# A nanobody against a Legionella cupin domain

## The starting design

The target is a cupin domain from Legionella: MSYALNPKVSLKKVEKISNELKVYPIDFTKHVPFAATFFHLQPGGKTPLDFHIEKECWMVLQGSGILIYEGSFYHLVRQNIFYFDSYKKHQLVNNSQEVLIVCSWYWQEP

The starting binder is a nanobody (VHH): DVQLVESGGGLVQPGGSLRLSCAASGDISSFDVLGWYRQAPGKQRELVATIFSGGSTSYADSVKGRFTISRDNAKNTVYLQMNSLRPEDTAVYYCNALDLAGDERVNQYWGQGTLVTVSS

In silico complex, binder last:
């Protein structure tokens, strides 16, 4: 009952991936067909090179950087949205002086 | 430690051309990303052009078709050819290099800039 009355979702405990990268998982209380996080990448930091079965989108909330996607480079800025198909390699570099904040959501096809 | 020194700036009339050079003290073939940024008075520094280690290039929309980034690895030099210059291109132009080899951090280097003034 209380779940239906409050549309605000919570963050789960922060996961420190490295000194440069923190991930804040979003708690949707198990009723959505995807998972989502905010992640914070410090100035000068980079994420690990990643690829996985889940399809994934990124939306840039703050800052700027360089996306490396399947060996190609793309600049990203606030409000840019990127889609990564299953198993496509992706990595983010923060070459700016601001914290780079990205909302990520990812899912598997039924 | 790598040093980057820009040159080639100056005063030019609208419609004119300039070629900027960025001389590096180290081997530029070792950098993953080389680029040019600019900062106009009262504005934030903005990306102009990038050349990646694989040879691909990227440009800001405002300069596409007018500016060309290139490099000469033998001379450790990055170039920006600027054609059809407009008053809006007036800025200090900075060379930038990124080395992505680190585990969690990039190594980034900036030049001190060269002034380009486009005025009649």
């Amino acid at each position: 009952m209380s779940y239906a009355l409050n549309p605000k979702v919570s963050l789960k405990k922060v996961e420190k991936i490295s000194n440069e990268l923190k991930v804040y998982p979003i708690d949707f209380t198990k009723h959505v067909p995807f998972a989502a996080t905010f992640f914070h990448l410090q100035p000068g930091g980079k994420t690990p090179l990643d690829f996985h079965i889940e399809k994934e989108c990124w939306m840039v909330l703050q800052g700027s950087g360089i996306l490396i996607y399947e060996g190609s480079f793309y600049h990203l800025v606030r409000q840019n949205i990127f889609y990564f198909d299953s198993y496509k390699k992706h990595q983010l570099v923060n070459n700016s002086q601001e914290v780079l904040i990205v909302c990520s959501w990812y899912w598997q096809e039924p | 430690d790598v040093q980057l020194v820009e040159s080639g700036g100056g005063l030019v009339q609208p419609g004119g051309s300039l070629r900027l050079s960025c001389a590096a003290s180290g081997d530029i073939s070792s950098f993953d990303v080389l680029g040019w940024y600019r900062q106009a008075p009262g504005k934030q520094r903005e990306l102009v052009a990038t050349i990646f280690s694989g040879g691909s290039t990227s440009y800001a929309d405002s300069v596409k078709g007018r500016f060309t980034i290139s490099r000469d690895n033998a001379k450790n030099t990055v170039y920006l050819q600027m054609n059809s210059l407009r008053p809006e291109d007036t800025a200090v132009y900075y060379c930038n290099a990124l080395d992505l080899a680190g585990d969690e951090r990039v190594n980034q280097y900036w030049g001190q800039g060269t002034l380009v003034t486009v005025s009649s």

Numbering is sequential along each chain, not by an antibody scheme. All structures and binding changes here come from a computational model, and none has been observed experimentally.

The binder's Val33 (CDR1), Phe52 (CDR2) and Leu100 (CDR3) gather on a hydrophobic patch formed by target Ile66, Phe73 and Val93. Binder Thr50 hydrogen-bonds to target His75, and framework Tyr37 to target Asn95. CDR3 makes backbone hydrogen bonds with target Gly44 and Lys46, while its Arg105 forms a salt bridge with target Glu20. Each variant is compared with the baseline, the best design up to that point.

## The loops around target Phe73

L100D with D103N, both in CDR3, is predicted to impair binding. Binder Leu100 lies against target Phe73 and Val93, whereas Asp103 only grazes target Lys46. The variant has no reliable pose, but the likelier cause is the aspartate, which would bring a charge onto a nonpolar surface. Neither replacement is kept.

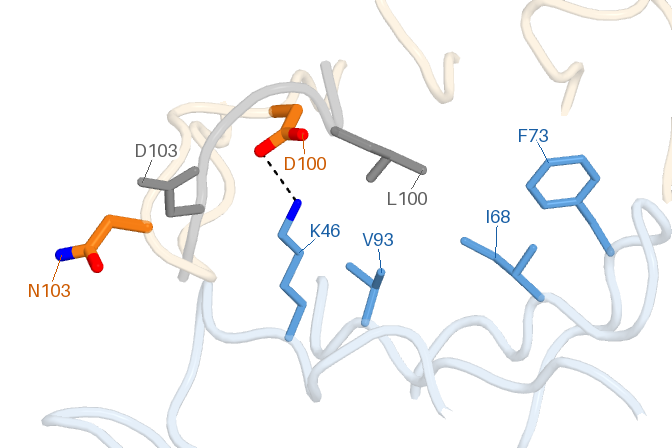
L100D and D103N near target Lys46, Ile68, Phe73 and Val93, with old side chains gray, new ones orange and target residues blue. Throughout, dashed lines are the polar contacts of just the one model drawn; the text counts only contacts that most of the models share.

D32M in CDR1 with F52L in CDR2 is computed to be favorable and becomes the baseline. Binder Phe52 rests on target Phe73 alone, while Leu52 also reaches target Ile66, Tyr74 and His75. Met32 makes no lasting contact, and framework Glu46 and Leu47 now meet target Gln97 and Asn95, respectively. The smaller leucine may let CDR2 settle closer to the strand, though its effect is not isolated.

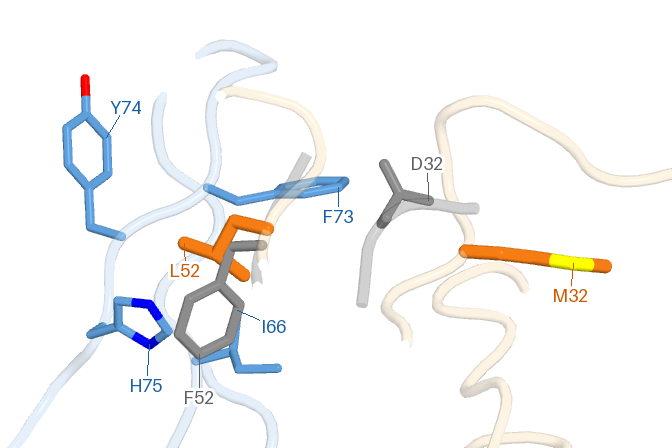
F52L and D32M near target Ile66, Phe73, Tyr74 and His75, with the old binder superimposed on the new pose.

With S30G, L52K and S56R, predicted binding is far weaker, and the baseline stands. Binder Ser30 only brushes target Phe73, but Leu52 is well packed and the Ser56 backbone hydrogen-bonds to target His75. The model cannot place the variant with confidence. Long, positively charged side chains plausibly fit poorly where CDR2 lies so close to the target.

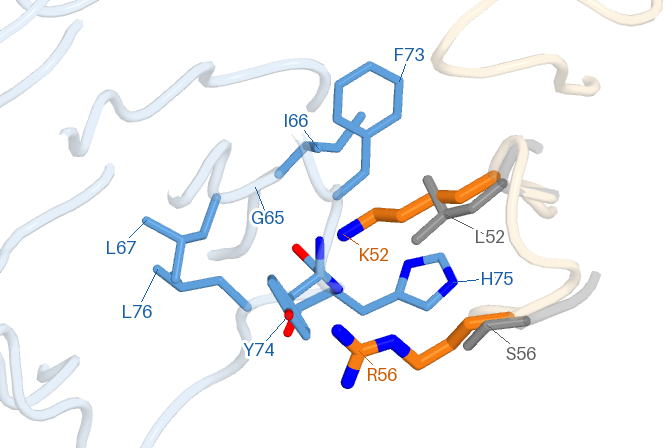
L52K and S56R near target Ile66, Phe73, Tyr74 and His75, with the variant superimposed on the earlier pose.

## CDR3 and the hydrophobic patch

V33E, T57V and E104P make a much poorer predicted binder, with no dependable pose, and are dropped. Glutamate at binder position 33 would put a charge against target Ile66 and Phe73. Binder Thr57 and Glu104 form backbone hydrogen bonds with target His75 and Lys46, respectively. Proline relieves the like-charge pairing of Glu104 with target Glu20, but it lacks an amide hydrogen and constrains the loop.

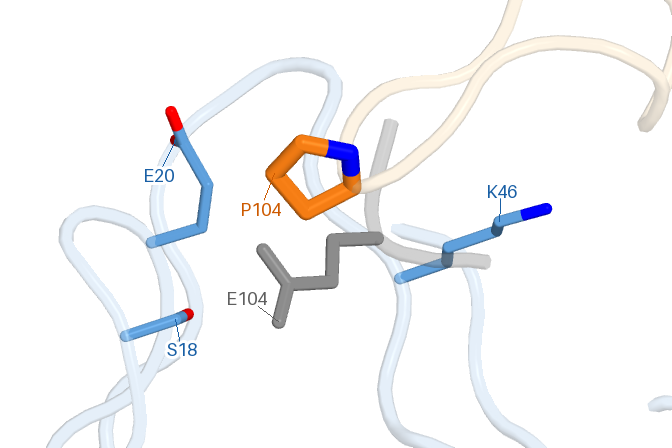
E104P beside target Ser18, Glu20 and Lys46.

The F31I and R105V variant is inferior by the score and is set aside. Binder Arg105 has a salt bridge to target Glu20 and a hydrogen bond to the backbone of target Pro43. Valine can form neither and merely skims target Lys46, which may explain the decline. Binder position 31 has little contact either way. The pose also shifts, breaking the backbone bond from binder Thr57 to target His75.

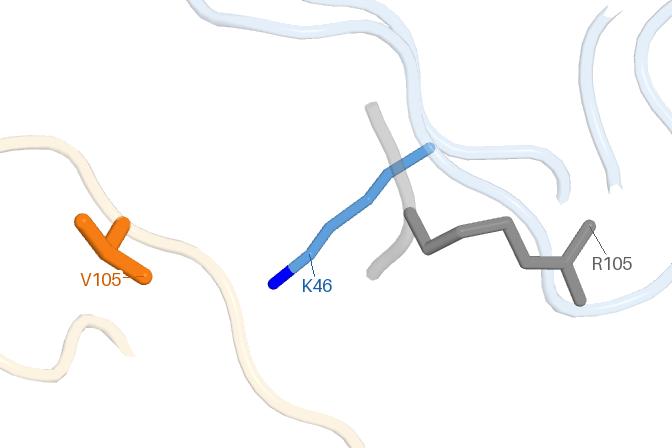
R105V beside target Lys46, with the old binder superimposed on the new pose.

Together, S58F, L98F and V106T are predicted to improve binding, and all carry forward. In CDR2, Phe58 extends the serine's contact with target His75 to target Ser64 and Val77. In CDR3, Phe98 adds target Val93 to the leucine's contact with target Asn95. Thr106 gives up the valine's packing and its backbone bond with target Gly44, so the broader coverage of the aromatic rings is the likelier benefit.

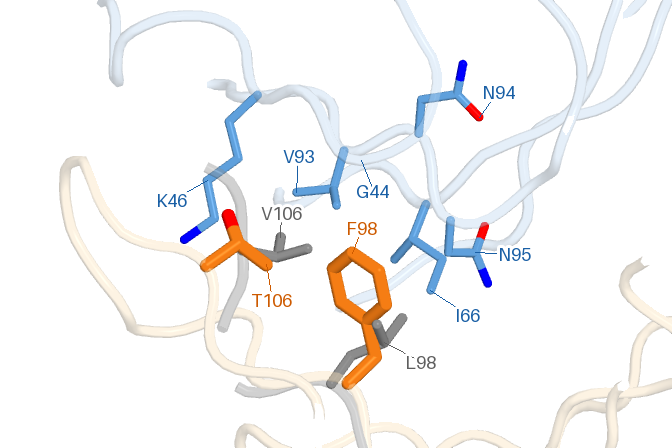
L98F and V106T near target Gly44, Lys46, Ile66, Val93 and Asn95.

V33M with L100F is computed to be strongly unfavorable, leaving the baseline unchanged. Binder Val33 touches target Ile66, and Leu100 fits among target Ile66, Phe73 and Val93. Both replacements are hydrophobic but larger, and no credible pose emerges. Crowding of an already occupied patch is a reasonable inference.

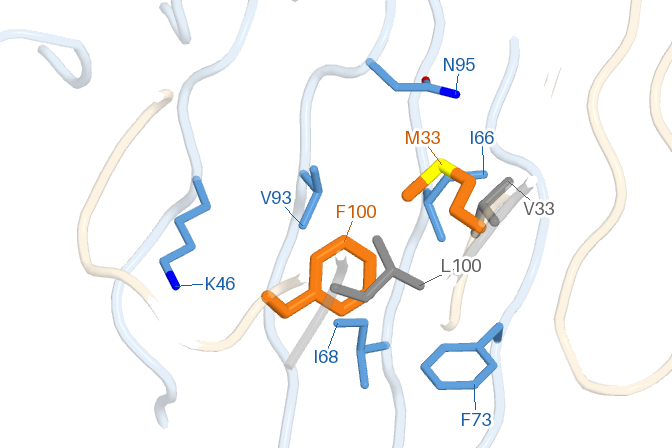
L100F and V33M near target Ile66, Ile68, Phe73 and Val93.

## CDR2 and the neighboring loops

Predicted binding is weaker with F58L and D99N, which are not retained. Binder Leu58 keeps target His75 and Val77 but falls short of target Ser64, and framework contacts with target Asn95 and Gln97 disappear. Binder position 99 has almost no contact before or after. This suggests that the reach of the ring at position 58 is useful.

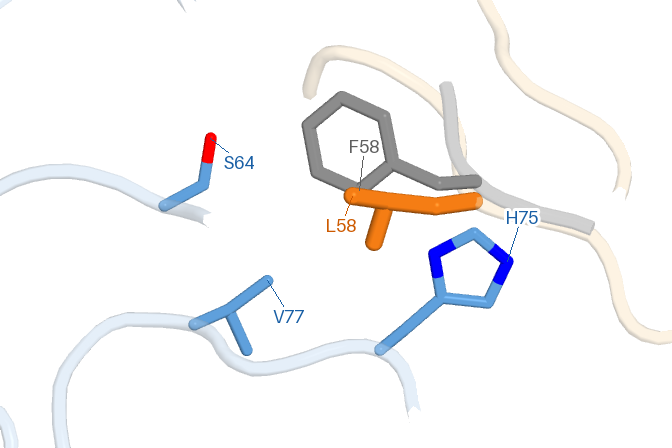
F58L beside target Ser64, His75 and Val77.

F31Y, T50L and L52T are predicted to impair binding severely and are discarded. Binder Phe31 lies on target Phe73, Thr50 sits just off target His75 and Asn95, and Leu52 spans target Phe73 to His75. Threonine at 52 may be too short and polar for that stretch, or leucine at 50 too bulky. With the pose uncertain, these explanations cannot be separated.

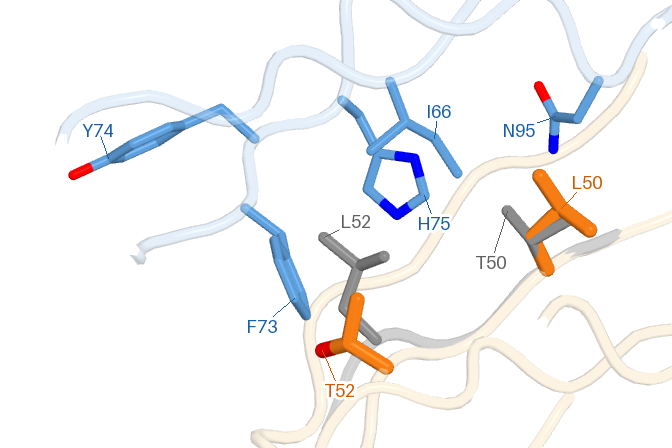
L52T and T50L near target Ile66, Phe73, Tyr74, His75 and Asn95, with the variant superimposed on the earlier pose.

The CDR2 pair L52F and S53T is far inferior by the score, so the baseline holds. Binder Leu52 follows the target strand, while Ser53 has only a glancing contact with target Phe73. No reliable pose is found. Since the starting design accommodates Phe52, any clash presumably depends on the replacements made since, or on the added methyl group of Thr53.

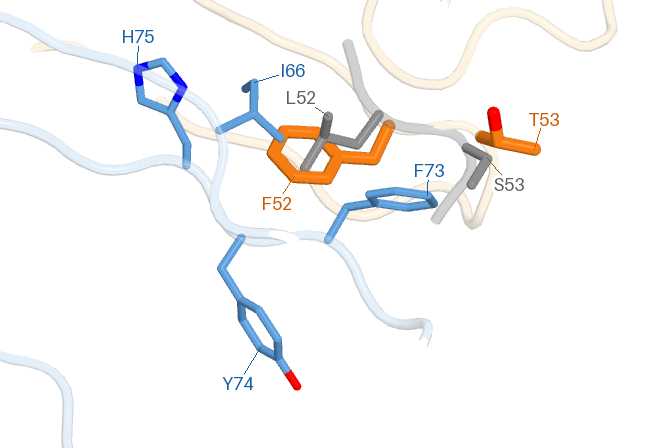
L52F and S53T near target Ile66, Phe73, Tyr74 and His75.

V33T, D103T and T106V give much weaker predicted binding and no settled pose, and none is adopted. Binder Asp103 and Thr106 hardly engage the target here, and Val106 is tolerated in earlier designs. Suspicion therefore falls on Thr33, which resembles valine in shape but would bring a hydroxyl to a nonpolar contact with target Ile66.

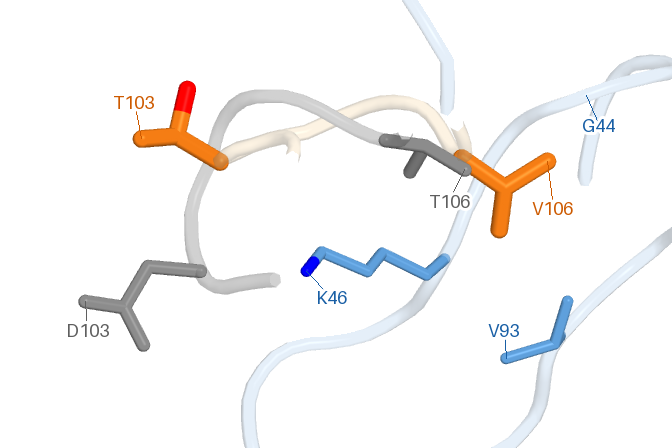
T106V and D103T near target Gly44, Lys46 and Val93.

## The base of CDR3

D99G with Q108M yields a better predicted binder, which takes over as the baseline. Binder Met108 packs against target Asn95, where the glutamine has no stable contact. Gly99 only grazes target Phe73, but its flexibility may help the loop rearrange. The pose shifts: binder Met32 and Val33 take over from Phe31 and Leu52 on target Phe73, and Phe98 leaves target Asn95 and gains target Ile66.

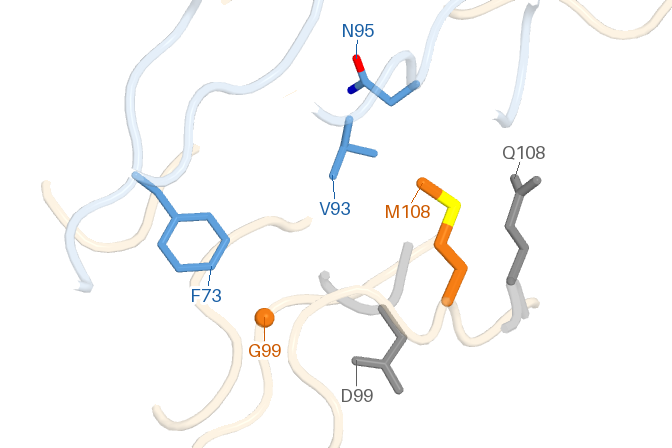
Q108M and D99G near target Phe73, Val93 and Asn95.

Reverting with F98L and M108Q is computed to be unfavorable, so Phe98 and Met108 stay. The binder's phenylalanine covers target Ile66, Phe73 and Val93, whereas leucine reaches only Phe73. Gln108 fails to hold target Asn95. Binder Leu100 gains packing on target Ile68 and Phe73, apparently too little to compensate.

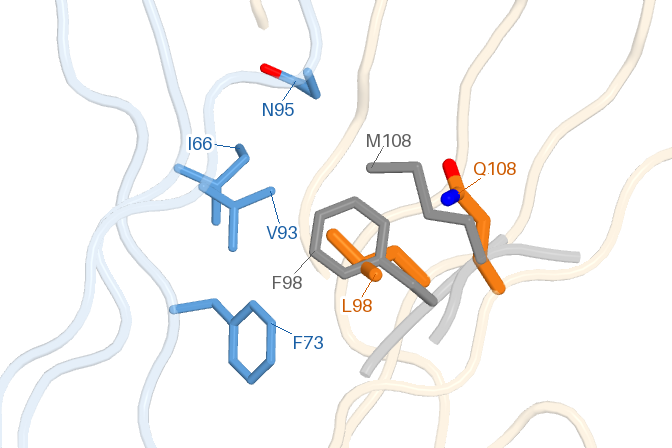
F98L and M108Q near target Ile66, Phe73, Val93 and Asn95.

## Around target His75 and Lys46

T50E with E104D is a far poorer predicted binder and is not pursued. Binder Thr50 lightly touches target His75 and Asn95, and Glu104 now forms a salt bridge with target Lys46. Aspartate preserves that charge, whereas glutamate at 50 adds both length and charge within the interface. T50E seems the likelier problem, though there is no trustworthy pose to inspect.

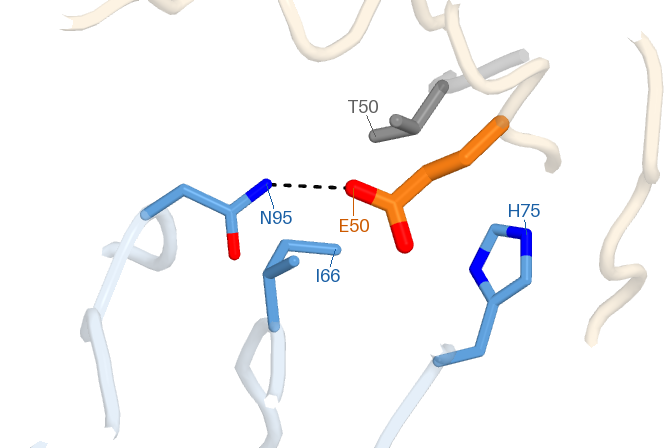
T50E near target Ile66, His75 and Asn95.

T50S, L52A and S56L are computed to be highly unfavorable, and the baseline is retained. The variant's placement is unresolved, but the lightly engaged Thr50 loses only a methyl group. Alanine at binder position 52 would give up most of the packing on target Tyr74 and His75, and Leu56 cannot reproduce the serine's side-chain hydrogen bond to His75. Either loss could loosen CDR2.

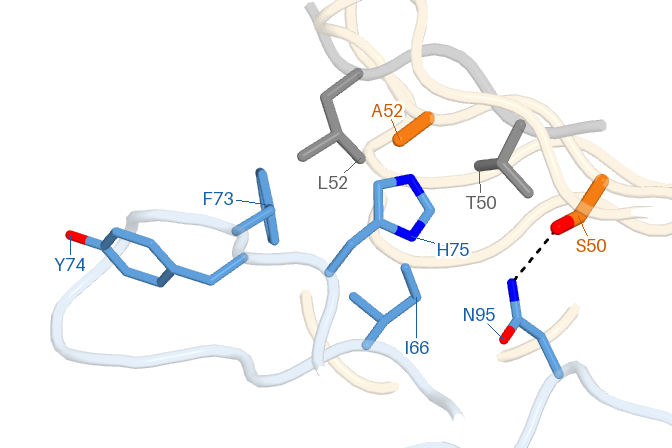
L52A and T50S near target Ile66, Phe73, Tyr74, His75 and Asn95.

E104D with N107T is superior by the score and forms the next baseline. Binder Asp104 keeps the salt bridge with target Lys46, while neither residue at binder position 107 makes a steady contact. The contacts do not explain the gain. Aspartate is evidently tolerated, however, which strengthens the case against T50E.

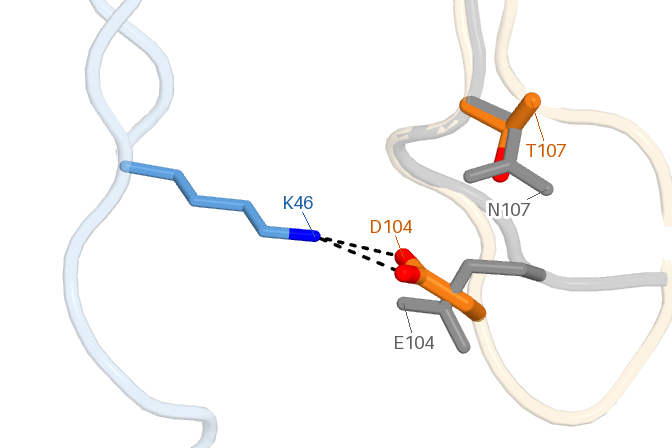
E104D and N107T near target Lys46.

M32L, F98I and R105V are predicted to impair binding sharply and are left out. Binder Leu32 stays on target Phe73, but Ile98 loses the ring's packing on target Ile66 and Val93. Val105 trades the arginine's contact with target Phe73 for packing on target Ile68, Gln91 and Val93 and backbone bonds to target Lys46 and Gln91. Meanwhile, binder Thr106 loses its hold on target Lys46 and Val93. The new contacts seem not to repay these losses.

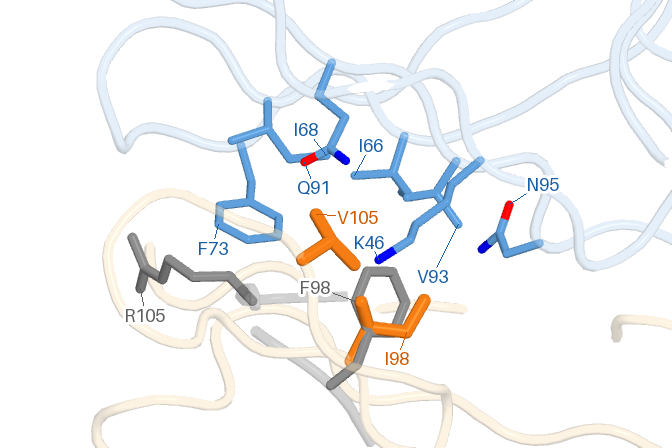
R105V and F98I near target Lys46, Ile66, Ile68, Phe73, Gln91 and Val93.

## What the target wants from a binder

The best design carries D32M, F52L, S58F, L98F, D99G, V106T, Q108M, E104D and N107T. Its interface is modelled with confidence, and its predicted binding is far stronger than that of the start.

Final sequence: DVQLVESGGGLVQPGGSLRLSCAASGDISSFMVLGWYRQAPGKQRELVATILSGGSTFYADSVKGRFTISRDNAKNTVYLQMNSLRPEDTAVYYCNAFGLAGDDRTTMYWGQGTLVTVSS

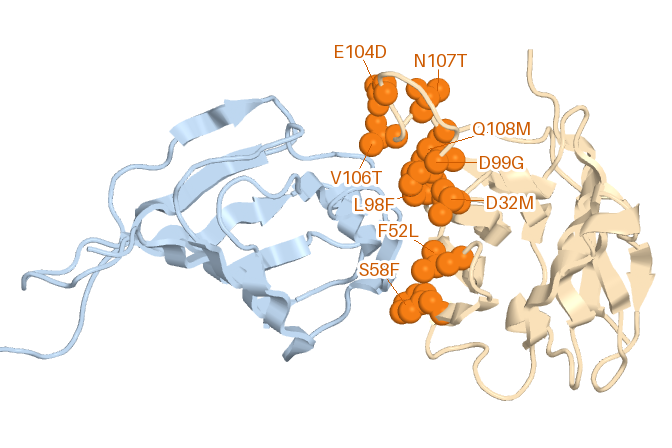
The final complex, with the target pale blue, the binder pale orange and side chains that differ from the start as orange spheres.

Because replacements come in groups, preferences at single positions remain inferences. The predictions favor covering target Ile66, Phe73 and Val93 with nonpolar side chains of suitable size: the binder's Met32, compact Val33 and aromatic Phe98. Along target Tyr74 and His75, they favor a small residue at binder position 50, leucine at 52 and a hydrogen-bonding serine at 56, with Phe58 extending to target Ser64 and Val77.

At the edges, the favored design meets target Lys46 with acidic Asp104 and hydrogen-bonding Thr106, and keeps Arg105, now resting on target Phe73. Binder Met108 and framework Tyr37, Gln44, Glu46 and Leu47 hold the target loop from Asn95 to Gln97.

The predictions disfavor variants that put charge at binder positions 33, 50, 52 or 100, enlarge 33 and 100 together, or shrink Leu52. Variants that replace the rings at 58 or 98 with aliphatic side chains, or Arg105 with valine, also give weaker predicted binding.